Researcher: The target is protein-L-isoaspartate O-methyltransferase, with this sequence: MLSSSPFHGGDMEDRSAKYRAFYAQLICAAARAADPRIEEAFRTVRREPFVGPGPWSICLGGHPYVVTPDDDPAFIYQNTLLALDSARGLNIGMPGAHAHWLSGCAVKEGETVIQIGAGSGYYTAILAHLVGPGGRVHAYEIDQRLAGLARENLRDIAHADVHDRSGIASDLPAADVIYVCAGAAQPATEWLEALRPGGRLVFPLAPEGMHGGMLMITRPDDDAIWPAKFLSRAQFIGCAGLQDAEAGRRLAEAFARGWESVQSLRRKGAPDETCWFAGEGWWLSTAPAPTPTASVQPRADITQA

The starting design is a 78-residue minibinder: MSFKDRSSTDSQKEVLKEVLDSFGLPDLFDPKSSIRENLEKVRDFLRKKYSRNFDDEEELEAFVDKKIKFIKLMIKNI

Modelled complex:
Amino acid sequence: MLSSSPFHGGDMEDRSAKYRAFYAQLICAAARAADPRIEEAFRTVRREPFVGPGPWSICLGGHPYVVTPDDDPAFIYQNTLLALDSARGLNIGMPGAHAHWLSGCAVKEGETVIQIGAGSGYYTAILAHLVGPGGRVHAYEIDQRLAGLARENLRDIAHADVHDRSGIASDLPAADVIYVCAGAAQPATEWLEALRPGGRLVFPLAPEGMHGGMLMITRPDDDAIWPAKFLSRAQFIGCAGLQDAEAGRRLAEAFARGWESVQSLRRKGAPDETCWFAGEGWWLSTAPAPTPTASVQPRADITQA
Amino acid sequence: MSFKDRSSTDSQKEVLKEVLDSFGLPDLFDPKSSIRENLEKVRDFLRKKYSRNFDDEEELEAFVDKKIKFIKLMIKNI
Repeated sequence: MLSSSPFHGGDMEDRSAKYRAFYAQLICAAARAADPRIEEAFRTVRREPFVGPGPWSICLGGHPYVVTPDDDPAFIYQNTLLALDSARGLNIGMPGAHAHWLSGCAVKEGETVIQIGAGSGYYTAILAHLVGPGGRVHAYEIDQRLAGLARENLRDIAHADVHDRSGIASDLPAADVIYVCAGAAQPATEWLEALRPGGRLVFPLAPEGMHGGMLMITRPDDDAIWPAKFLSRAQFIGCAGLQDAEAGRRLAEAFARGWESVQSLRRKGAPDETCWFAGEGWWLSTAPAPTPTASVQPRADITQA
Repeated sequence: MSFKDRSSTDSQKEVLKEVLDSFGLPDLFDPKSSIRENLEKVRDFLRKKYSRNFDDEEELEAFVDKKIKFIKLMIKNI
């Protein structure tokens, strides 16, 4: 339906689109996200509905929030945190970090994505753009007010569903990507079991009250040793961390030794000399997961393994 | 507030560097220049980079001024 006036929606929306186009370019440059679909998603999805009217509370991670001097959209199209509820530490996370993580887990058209911690739905909308109308996003948000807001903000995206309950559940749909936007002390069994073969779980593993890392885990075809690697360091204020200081200290020590060396997740067997960090029933190893062989191999003779 | 004195020049330069790093502009920061000199370099960069994105000079200048105001806000309050 043609409903716009000959004035084309006013000067504020036109300026907002220009600010958003530059923001998308800067975010992707900072993230080293070369996939043009990611830049297109950040250019297309408006931030305004997800943060409400200005002025806004914004910050660089690890610094105090400041209130913007007015409601010019230039202030929300930057690589900053945007507060949703400062008292609870709820925010829309830094776009550059998300662009980097989205690039790492390679969300594809047609895929099914589970998002844990939807907030007001901003990154839900980004994910929905990336999977396209042939895909689906299942977003979980336990805060009832934020879930209601996300549902309203996403009302015109038919392939995005908001679930107003915990995303640690045994009835999760099968997914190609599980994208966690909340701090976690371990890879939840429910998440690992919901992944399809080749699926990717991306979640922030962090010591309580300290810097951690954004861990990507890929489900192998044969459920043996799972490829895993940290995509970046990650800082989560107010995240649910380890239960005691000794476990938190061990994780912090592991990060200090060199986090880029992690190559796999193990869920069976005792940790060996390749162990980077061990939790209850799981450990991260610096040894790689086995590389799958080609599905069909020419044979010169009968080969027995 | 539990943060450092915002009037410290070294502390303000650290924040400016962090802001520029977060926007993917680390090469723009010059630690040998004053805050004022660095902000003028940022202003000049923004004008050049954004010139193609705006139809008139007033709109471009308003945008650049808002970006500079943001950086000053972060420096002042950290």

What site does it cover?

Modeller: Its three helices meet a mixed surface. The target offers aromatic Tyr19, Phe22 and Phe75, aliphatic Leu26, Ile58, Leu60 and Val66, and charged or polar groups such as Lys18, His63 and Gln78. Every structure and outcome here comes from a computational prediction, with nothing measured in a lab.

Researcher: Tell me whether Ile78Leu, at the binder's C-terminus, raises binding.

Modeller: It doesn't; predicted binding is flat. Either side chain rests against target His63, so moving the branch point seems to matter little. The template, meaning the best design so far, remains the starting one.

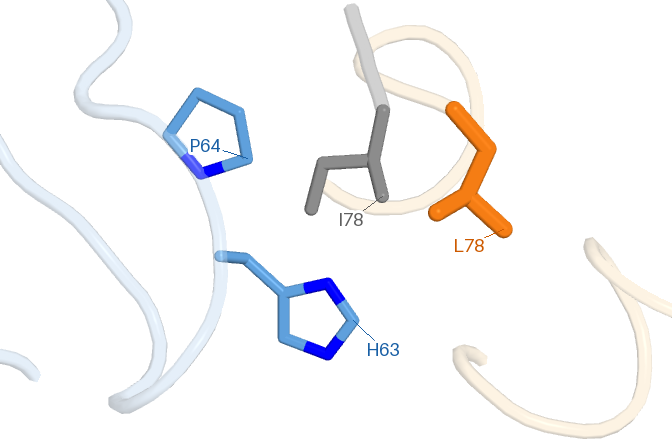
Ile78Leu beside target His63 and Pro64, with the old side chain gray, the new one orange and target residues blue. In every panel, a dashed line is a polar contact in that particular model; the discussion ignores those that don't recur across predictions.

Researcher: Verdict on Phe23Met, in helix 1?

Modeller: Beneficial, by prediction, and this mutant becomes the template. Phenylalanine touches target Leu26, Gln78 and Asn79, while methionine keeps only Leu26, and binder Lys66 loses contact with target Phe75. A flexible chain may fit beside those polar residues more easily than a ring, though the contacts alone don't explain the gain.

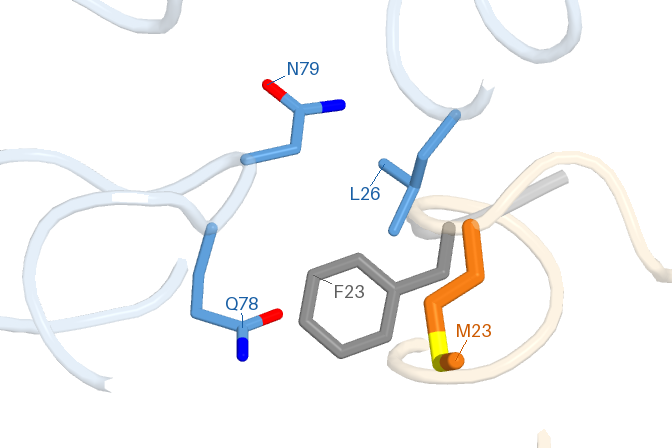
Phe23Met with target Leu26, Gln78 and Asn79.

Researcher: Should I expect Glu18Ile, also in helix 1, to leave binding intact or change it?

Modeller: Expect a change for the worse, so the template stands. Glutamate hydrogen-bonds to target His63, whereas isoleucine only grazes His63 and Leu60. Binder Leu73 gains packing against target Pro69, and binder Met74 against target Leu60 and Val66, yet the mutant still falls behind.

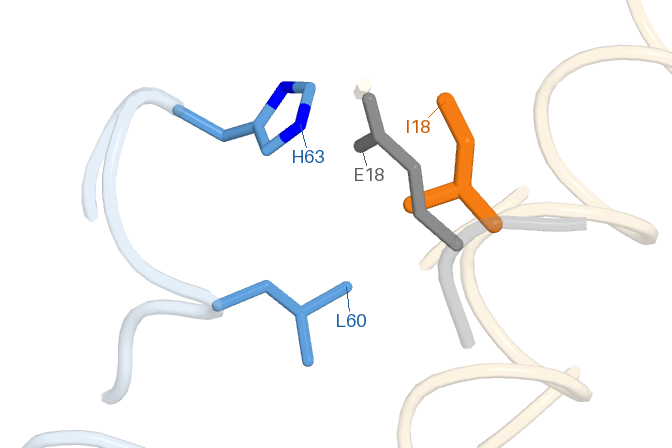
Glu18Ile near target Leu60 and His63.

Researcher: Good or bad for binding: Asn53Ile, in helix 2?

Modeller: Good, as modelled, and the swap is kept. Asparagine hardly reaches target Lys18, but isoleucine settles against Lys18, Ala21 and Phe22. A hydrocarbon side chain probably suits this patch of lysine stem, methyl group and ring. Nearby, binder Phe54 gains contact with target Tyr19, while target Lys18 gains a salt bridge from binder Asp55 and packing from binder Glu59.

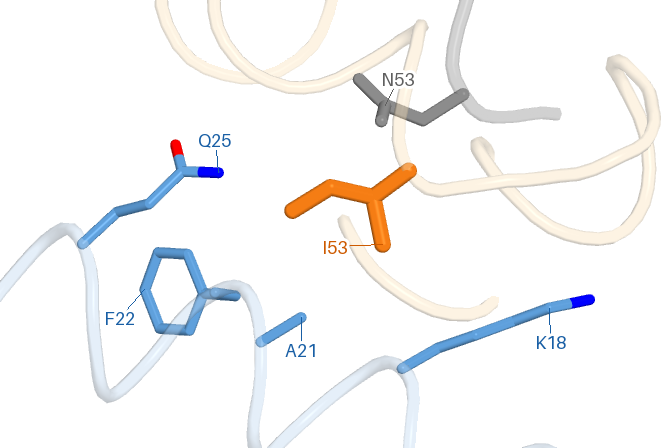
Asn53Ile with target Lys18, Ala21, Phe22 and Gln25.

Researcher: Classify the effect of Glu18Thr on affinity: enhancing, neutral or detrimental?

Modeller: Enhancing, in the prediction, so it joins the template. The hydrogen bond to target His63 goes, threonine just brushes target Leu60 and His63, and binder Leu73 and Met74 gain the same contacts as with Glu18Ile. Binder Lys69 also leaves target Pro69. Losing the hydrogen bond therefore can't by itself explain isoleucine's result. A small polar residue may suit this spot, but the templates differ and the contacts hardly separate the two swaps.

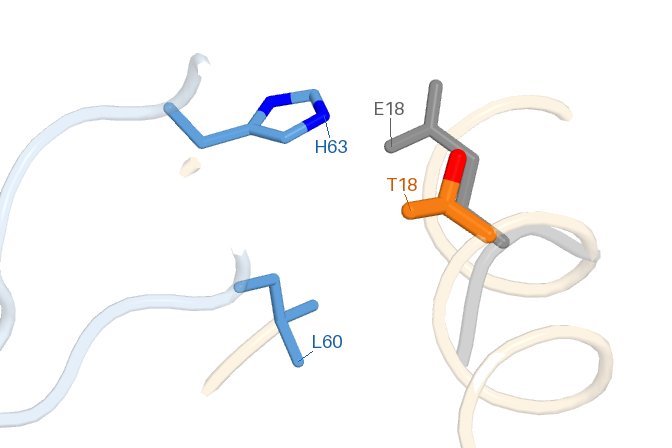
Glu18Thr near target Leu60 and His63.

Researcher: True or false: compared with the template, Glu59Gln in helix 3 changes binding very little.

Modeller: False; predicted binding deteriorates sharply, and glutamate stays. It lies along target Lys18 and forms a salt bridge with it, where glutamine makes only a hydrogen bond. Binder Tyr50 also loses target Gln25, and binder Ile53 loses target Ala21 and Phe22, although binder Leu46 picks up Phe22. Since glutamine is nearly the same shape, the missing charge is the likely cause.

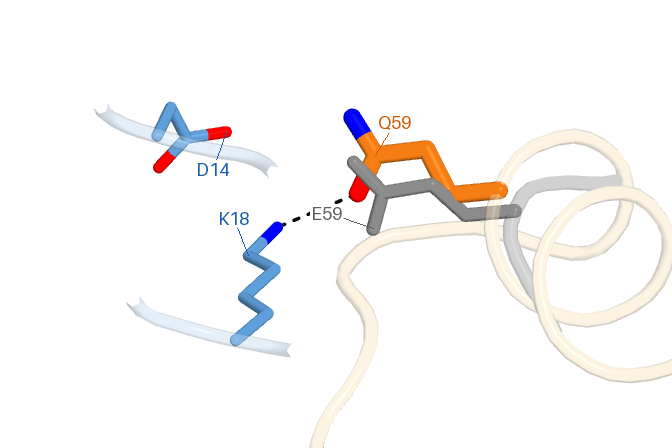
Glu59Gln with target Asp14 and Lys18.

Researcher: Does Phe70Tyr, further along helix 3, raise binding?

Modeller: It doesn't; it lowers predicted binding, and the template keeps phenylalanine. Both rings sit among target Ile58, Phe75, Gln78 and Thr80. The added hydroxyl may be awkward to bury and may nudge the binder, since its Leu46, Tyr50 and Ile53 contacts shift just as they do with Glu59Gln.

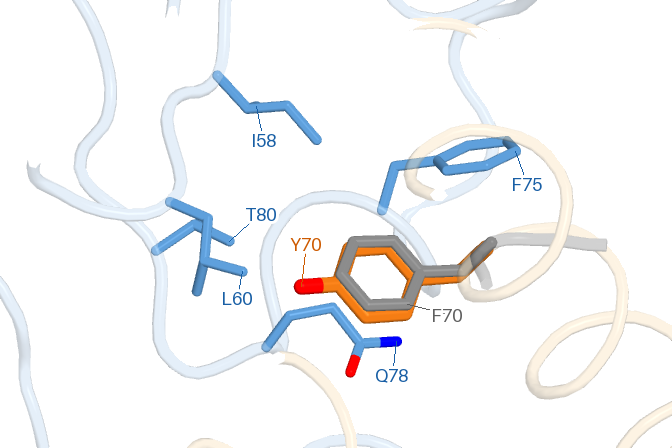
Phe70Tyr among target Ile58, Leu60, Phe75, Gln78 and Thr80.

Researcher: Your verdict on Asp55Asn, in the loop after helix 2?

Modeller: Detrimental, as computed, so it is dropped. Aspartate forms a salt bridge with target Lys18, while neutral asparagine finds no lasting partner. In this template, that charge pairing appears useful.

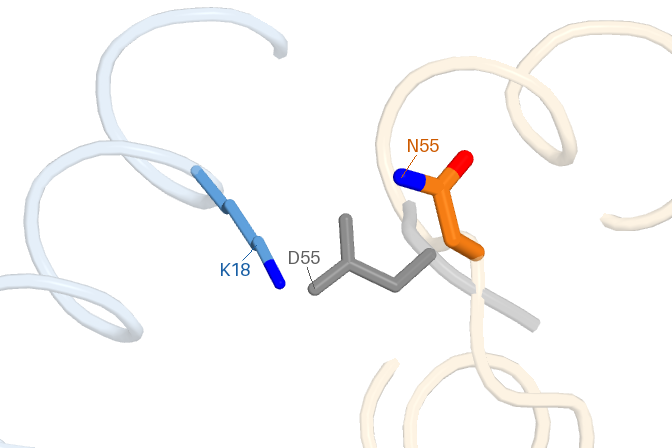
Asp55Asn near target Lys18.

Researcher: Would Lys67Gln, in helix 3, leave binding intact or change it?

Modeller: It is predicted to change it for the better, making this mutant the template. Lysine touches target Phe22 and Gln78 and hydrogen-bonds to the backbone of Ala74 and Tyr77. Glutamine keeps Phe22 and hydrogen-bonds to Gln78, perhaps because a neutral amide is easier to accommodate here than a charge. Binder Lys66 regains target Phe75, and binder Asn77 bonds to the backbone of target Pro64. Meanwhile binder Leu73 leaves target Pro69, and binder Asp55 loses both its bridge to target Lys18 and its proximity to the like-charged target Asp14.

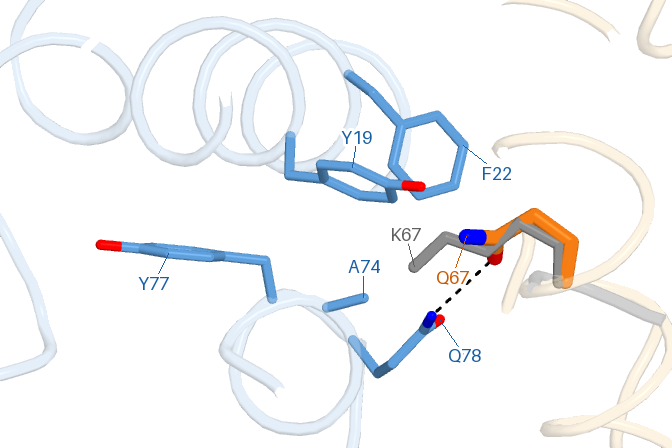
Lys67Gln with target Tyr19, Phe22, Ala74, Tyr77 and Gln78.

Researcher: Is Val15Met, in helix 1, good or bad for binding?

Modeller: Neither, by prediction, so valine remains. It has no stable target contact, while the longer methionine reaches target Leu60 and His63. Binder Asp55 recovers its salt bridge and binder Met74 meets target Cys59, but binder Asn77 loses its backbone bond. Extra contacts need not add up to a better design.

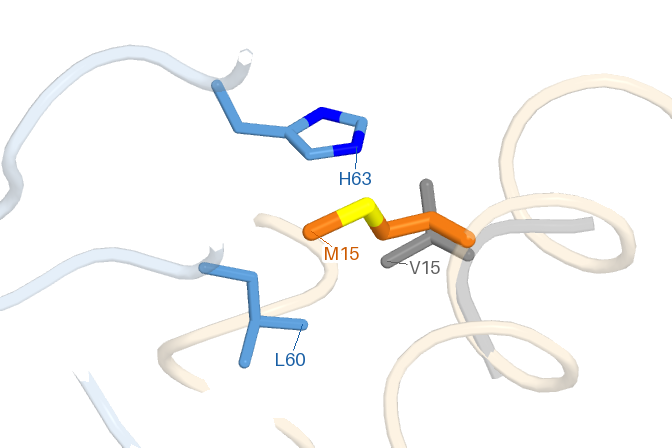
Val15Met beside target Leu60 and His63.

Researcher: How would you classify Ala62Glu, in helix 3: enhancing, neutral or detrimental?

Modeller: Neutral for modelled affinity, and it isn't kept. Alanine skims target Tyr19; glutamate forms a salt bridge with target Arg15, while binder Lys66 slips off target Phe75. The new pair may only just repay the cost of shedding water.

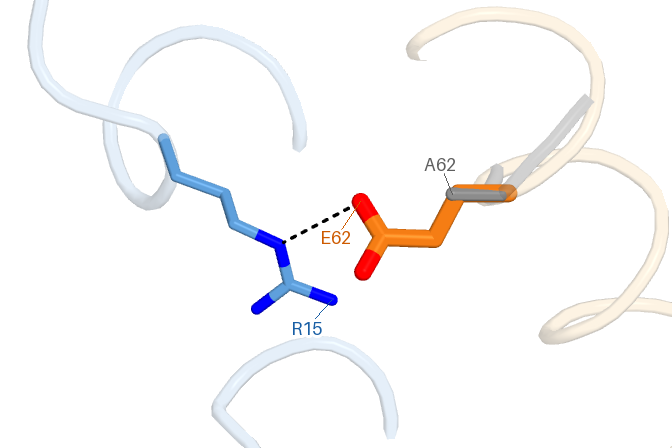
Ala62Glu with target Arg15.

Researcher: True or false: Lys4Glu, early in helix 1, changes binding very little.

Modeller: True, as predicted, and the template is unchanged. Neither residue holds a contact with the target, which probably explains why even a charge reversal is tolerated.

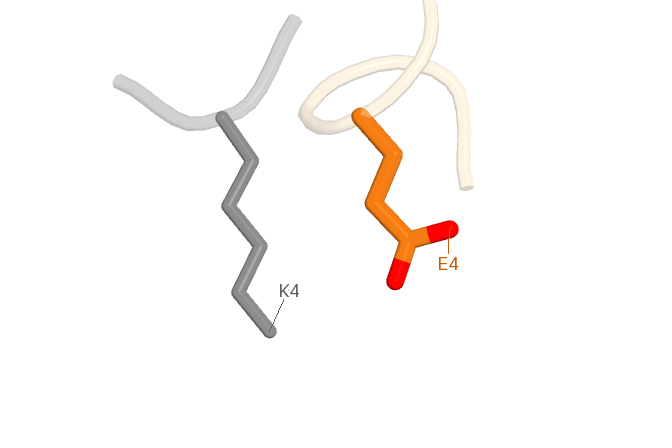
Lys4Glu, with the old binder laid onto the new pose and no target residue close enough to draw.

Researcher: Say whether Glu14Asp, in the same helix, raises binding.

Modeller: It doesn't; computed binding stays level, and glutamate is retained. The swap shortens the side chain while preserving its charge, and neither version steadily engages the target.

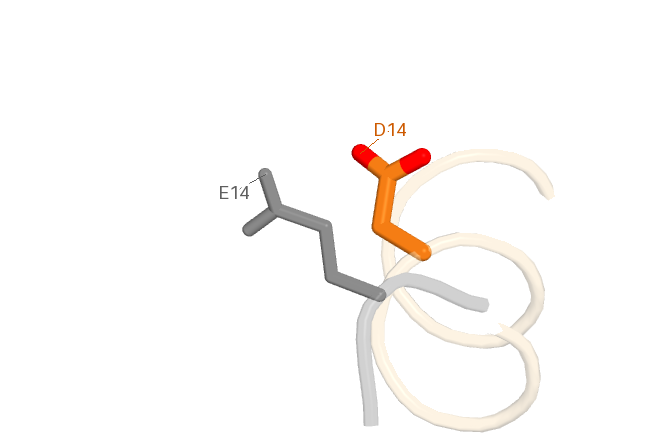
Glu14Asp on the binder, with no target residue near enough to show.

Researcher: And the verdict on Gly24Ser, in the loop after helix 1?

Modeller: Neutral in the prediction, so glycine stays. It makes only glancing contact with target Ala29 and Ala30, whereas serine leans on Ala29 and hydrogen-bonds to the Ala30 backbone. Binder Asn77 loses its bond to target Pro64, possibly cancelling the gain.

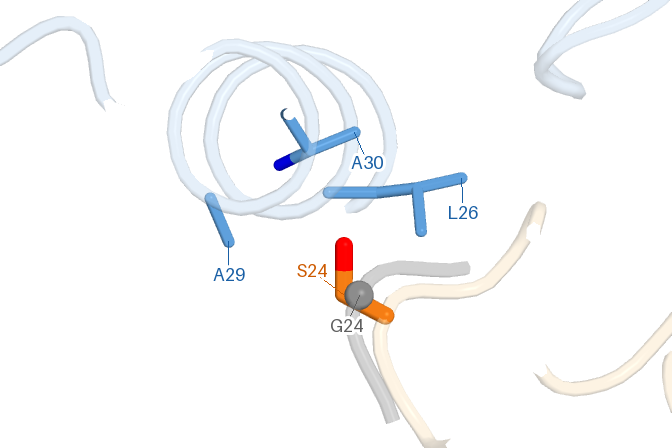
Gly24Ser near target Leu26, Ala29 and Ala30.

Researcher: Should I expect Ser22Ala, in helix 1, to preserve binding or alter it?

Modeller: Expect binding to be preserved; the template stays as it is. Both residues hydrogen-bond to target Asn79 through their own backbone, so the serine hydroxyl looks dispensable.

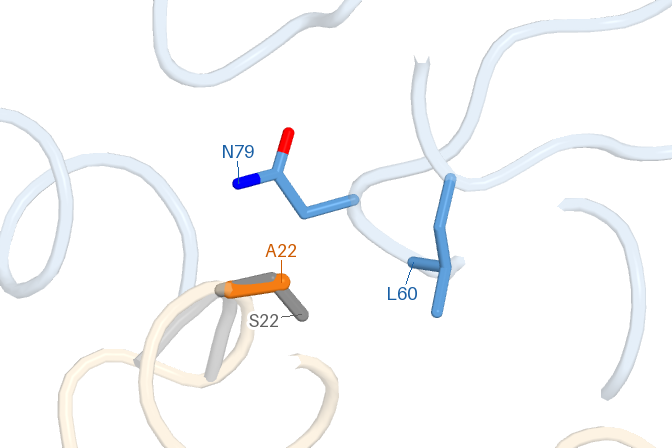
Ser22Ala with target Leu60 and Asn79.

Researcher: Good or bad for binding: Glu59Arg, back in helix 3?

Modeller: Bad, as modelled, and it is set aside. Arginine trades glutamate's packing and salt bridge with target Lys18 for bridges to target Asp11 and Asp14. Binder Ile53, Lys69 and Leu73 gain contacts, while binder Lys66 loses target Phe75 and binder Asn77 loses target Pro64. Together with Glu59Gln, this suggests the position needs a negative charge facing that lysine.

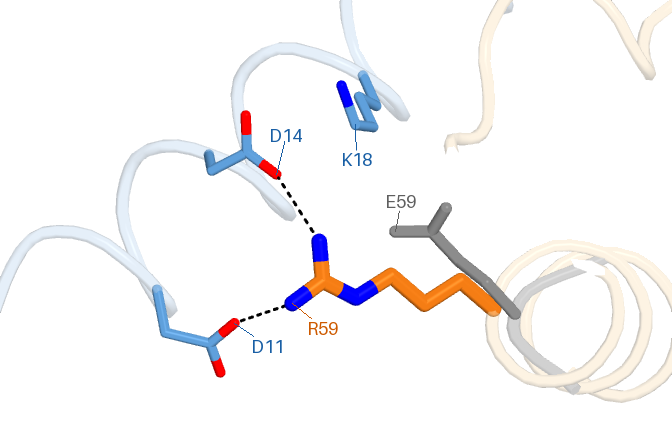
Glu59Arg with target Asp11, Asp14 and Lys18.

Researcher: Classify the loop swap Asp55Gly: enhancing, neutral or detrimental?

Modeller: Neutral for predicted affinity, so aspartate remains. In this template it only grazes target Lys18, and glycine makes no persistent contact. Asp55Asn removes a salt bridge from the earlier template, but that bridge is absent after Lys67Gln, so there is probably less to lose.

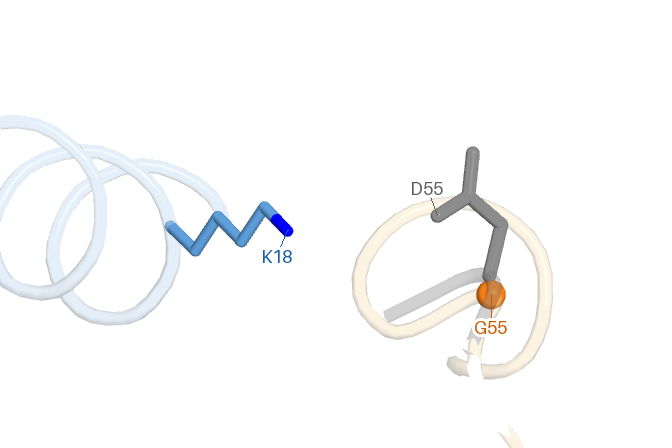
Asp55Gly near target Lys18.

Researcher: Which design comes out best overall?

Modeller: The one carrying Glu18Thr, Phe23Met, Asn53Ile and Lys67Gln. It is predicted to be far better than the start, with a confidently modelled interface. Its sequence is: MSFKDRSSTDSQKEVLKTVLDSMGLPDLFDPKSSIRENLEKVRDFLRKKYSRIFDDEEELEAFVDKQIKFIKLMIKNI

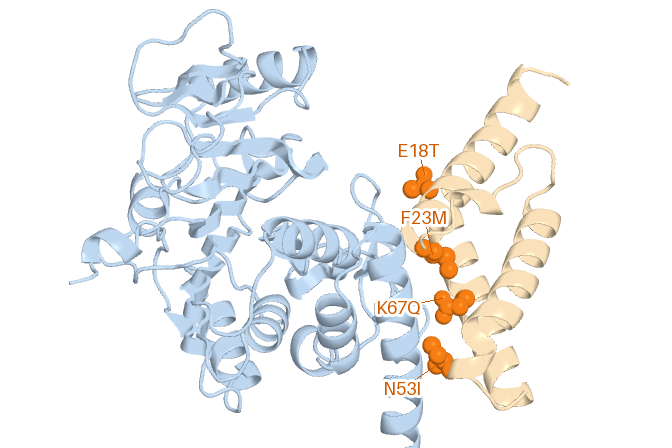
The final complex, with the target pale blue, the binder pale orange and side chains that differ from the start as orange spheres.

Researcher: What does this target want from a binder?

Modeller: The predictions favor hydrophobic cover over the target helix bearing Lys18, Tyr19 and Phe22, supplied by binder Tyr50, Ile53, Phe54 and Phe63, with binder Glu59 pairing with the lysine's charge. They favor a plain aromatic ring at binder position 70, among target Ile58, Phe75, Gln78 and Thr80, and a neutral amide at binder position 67, bonding to target Gln78. In helix 1, they prefer a flexible methionine at 23, against target Leu26, and a small polar threonine at 18, which rests on target Leu60 in the final model.

They argue against neutralizing or reversing the charge at binder position 59, adding a hydroxyl at 70, placing isoleucine at 18, or removing the acid at 55 while it forms a salt bridge. Added contacts from binder positions 15, 24 and 62 bring no predicted gain, so the priority is a close fit around target Lys18, Phe22 and Gln78.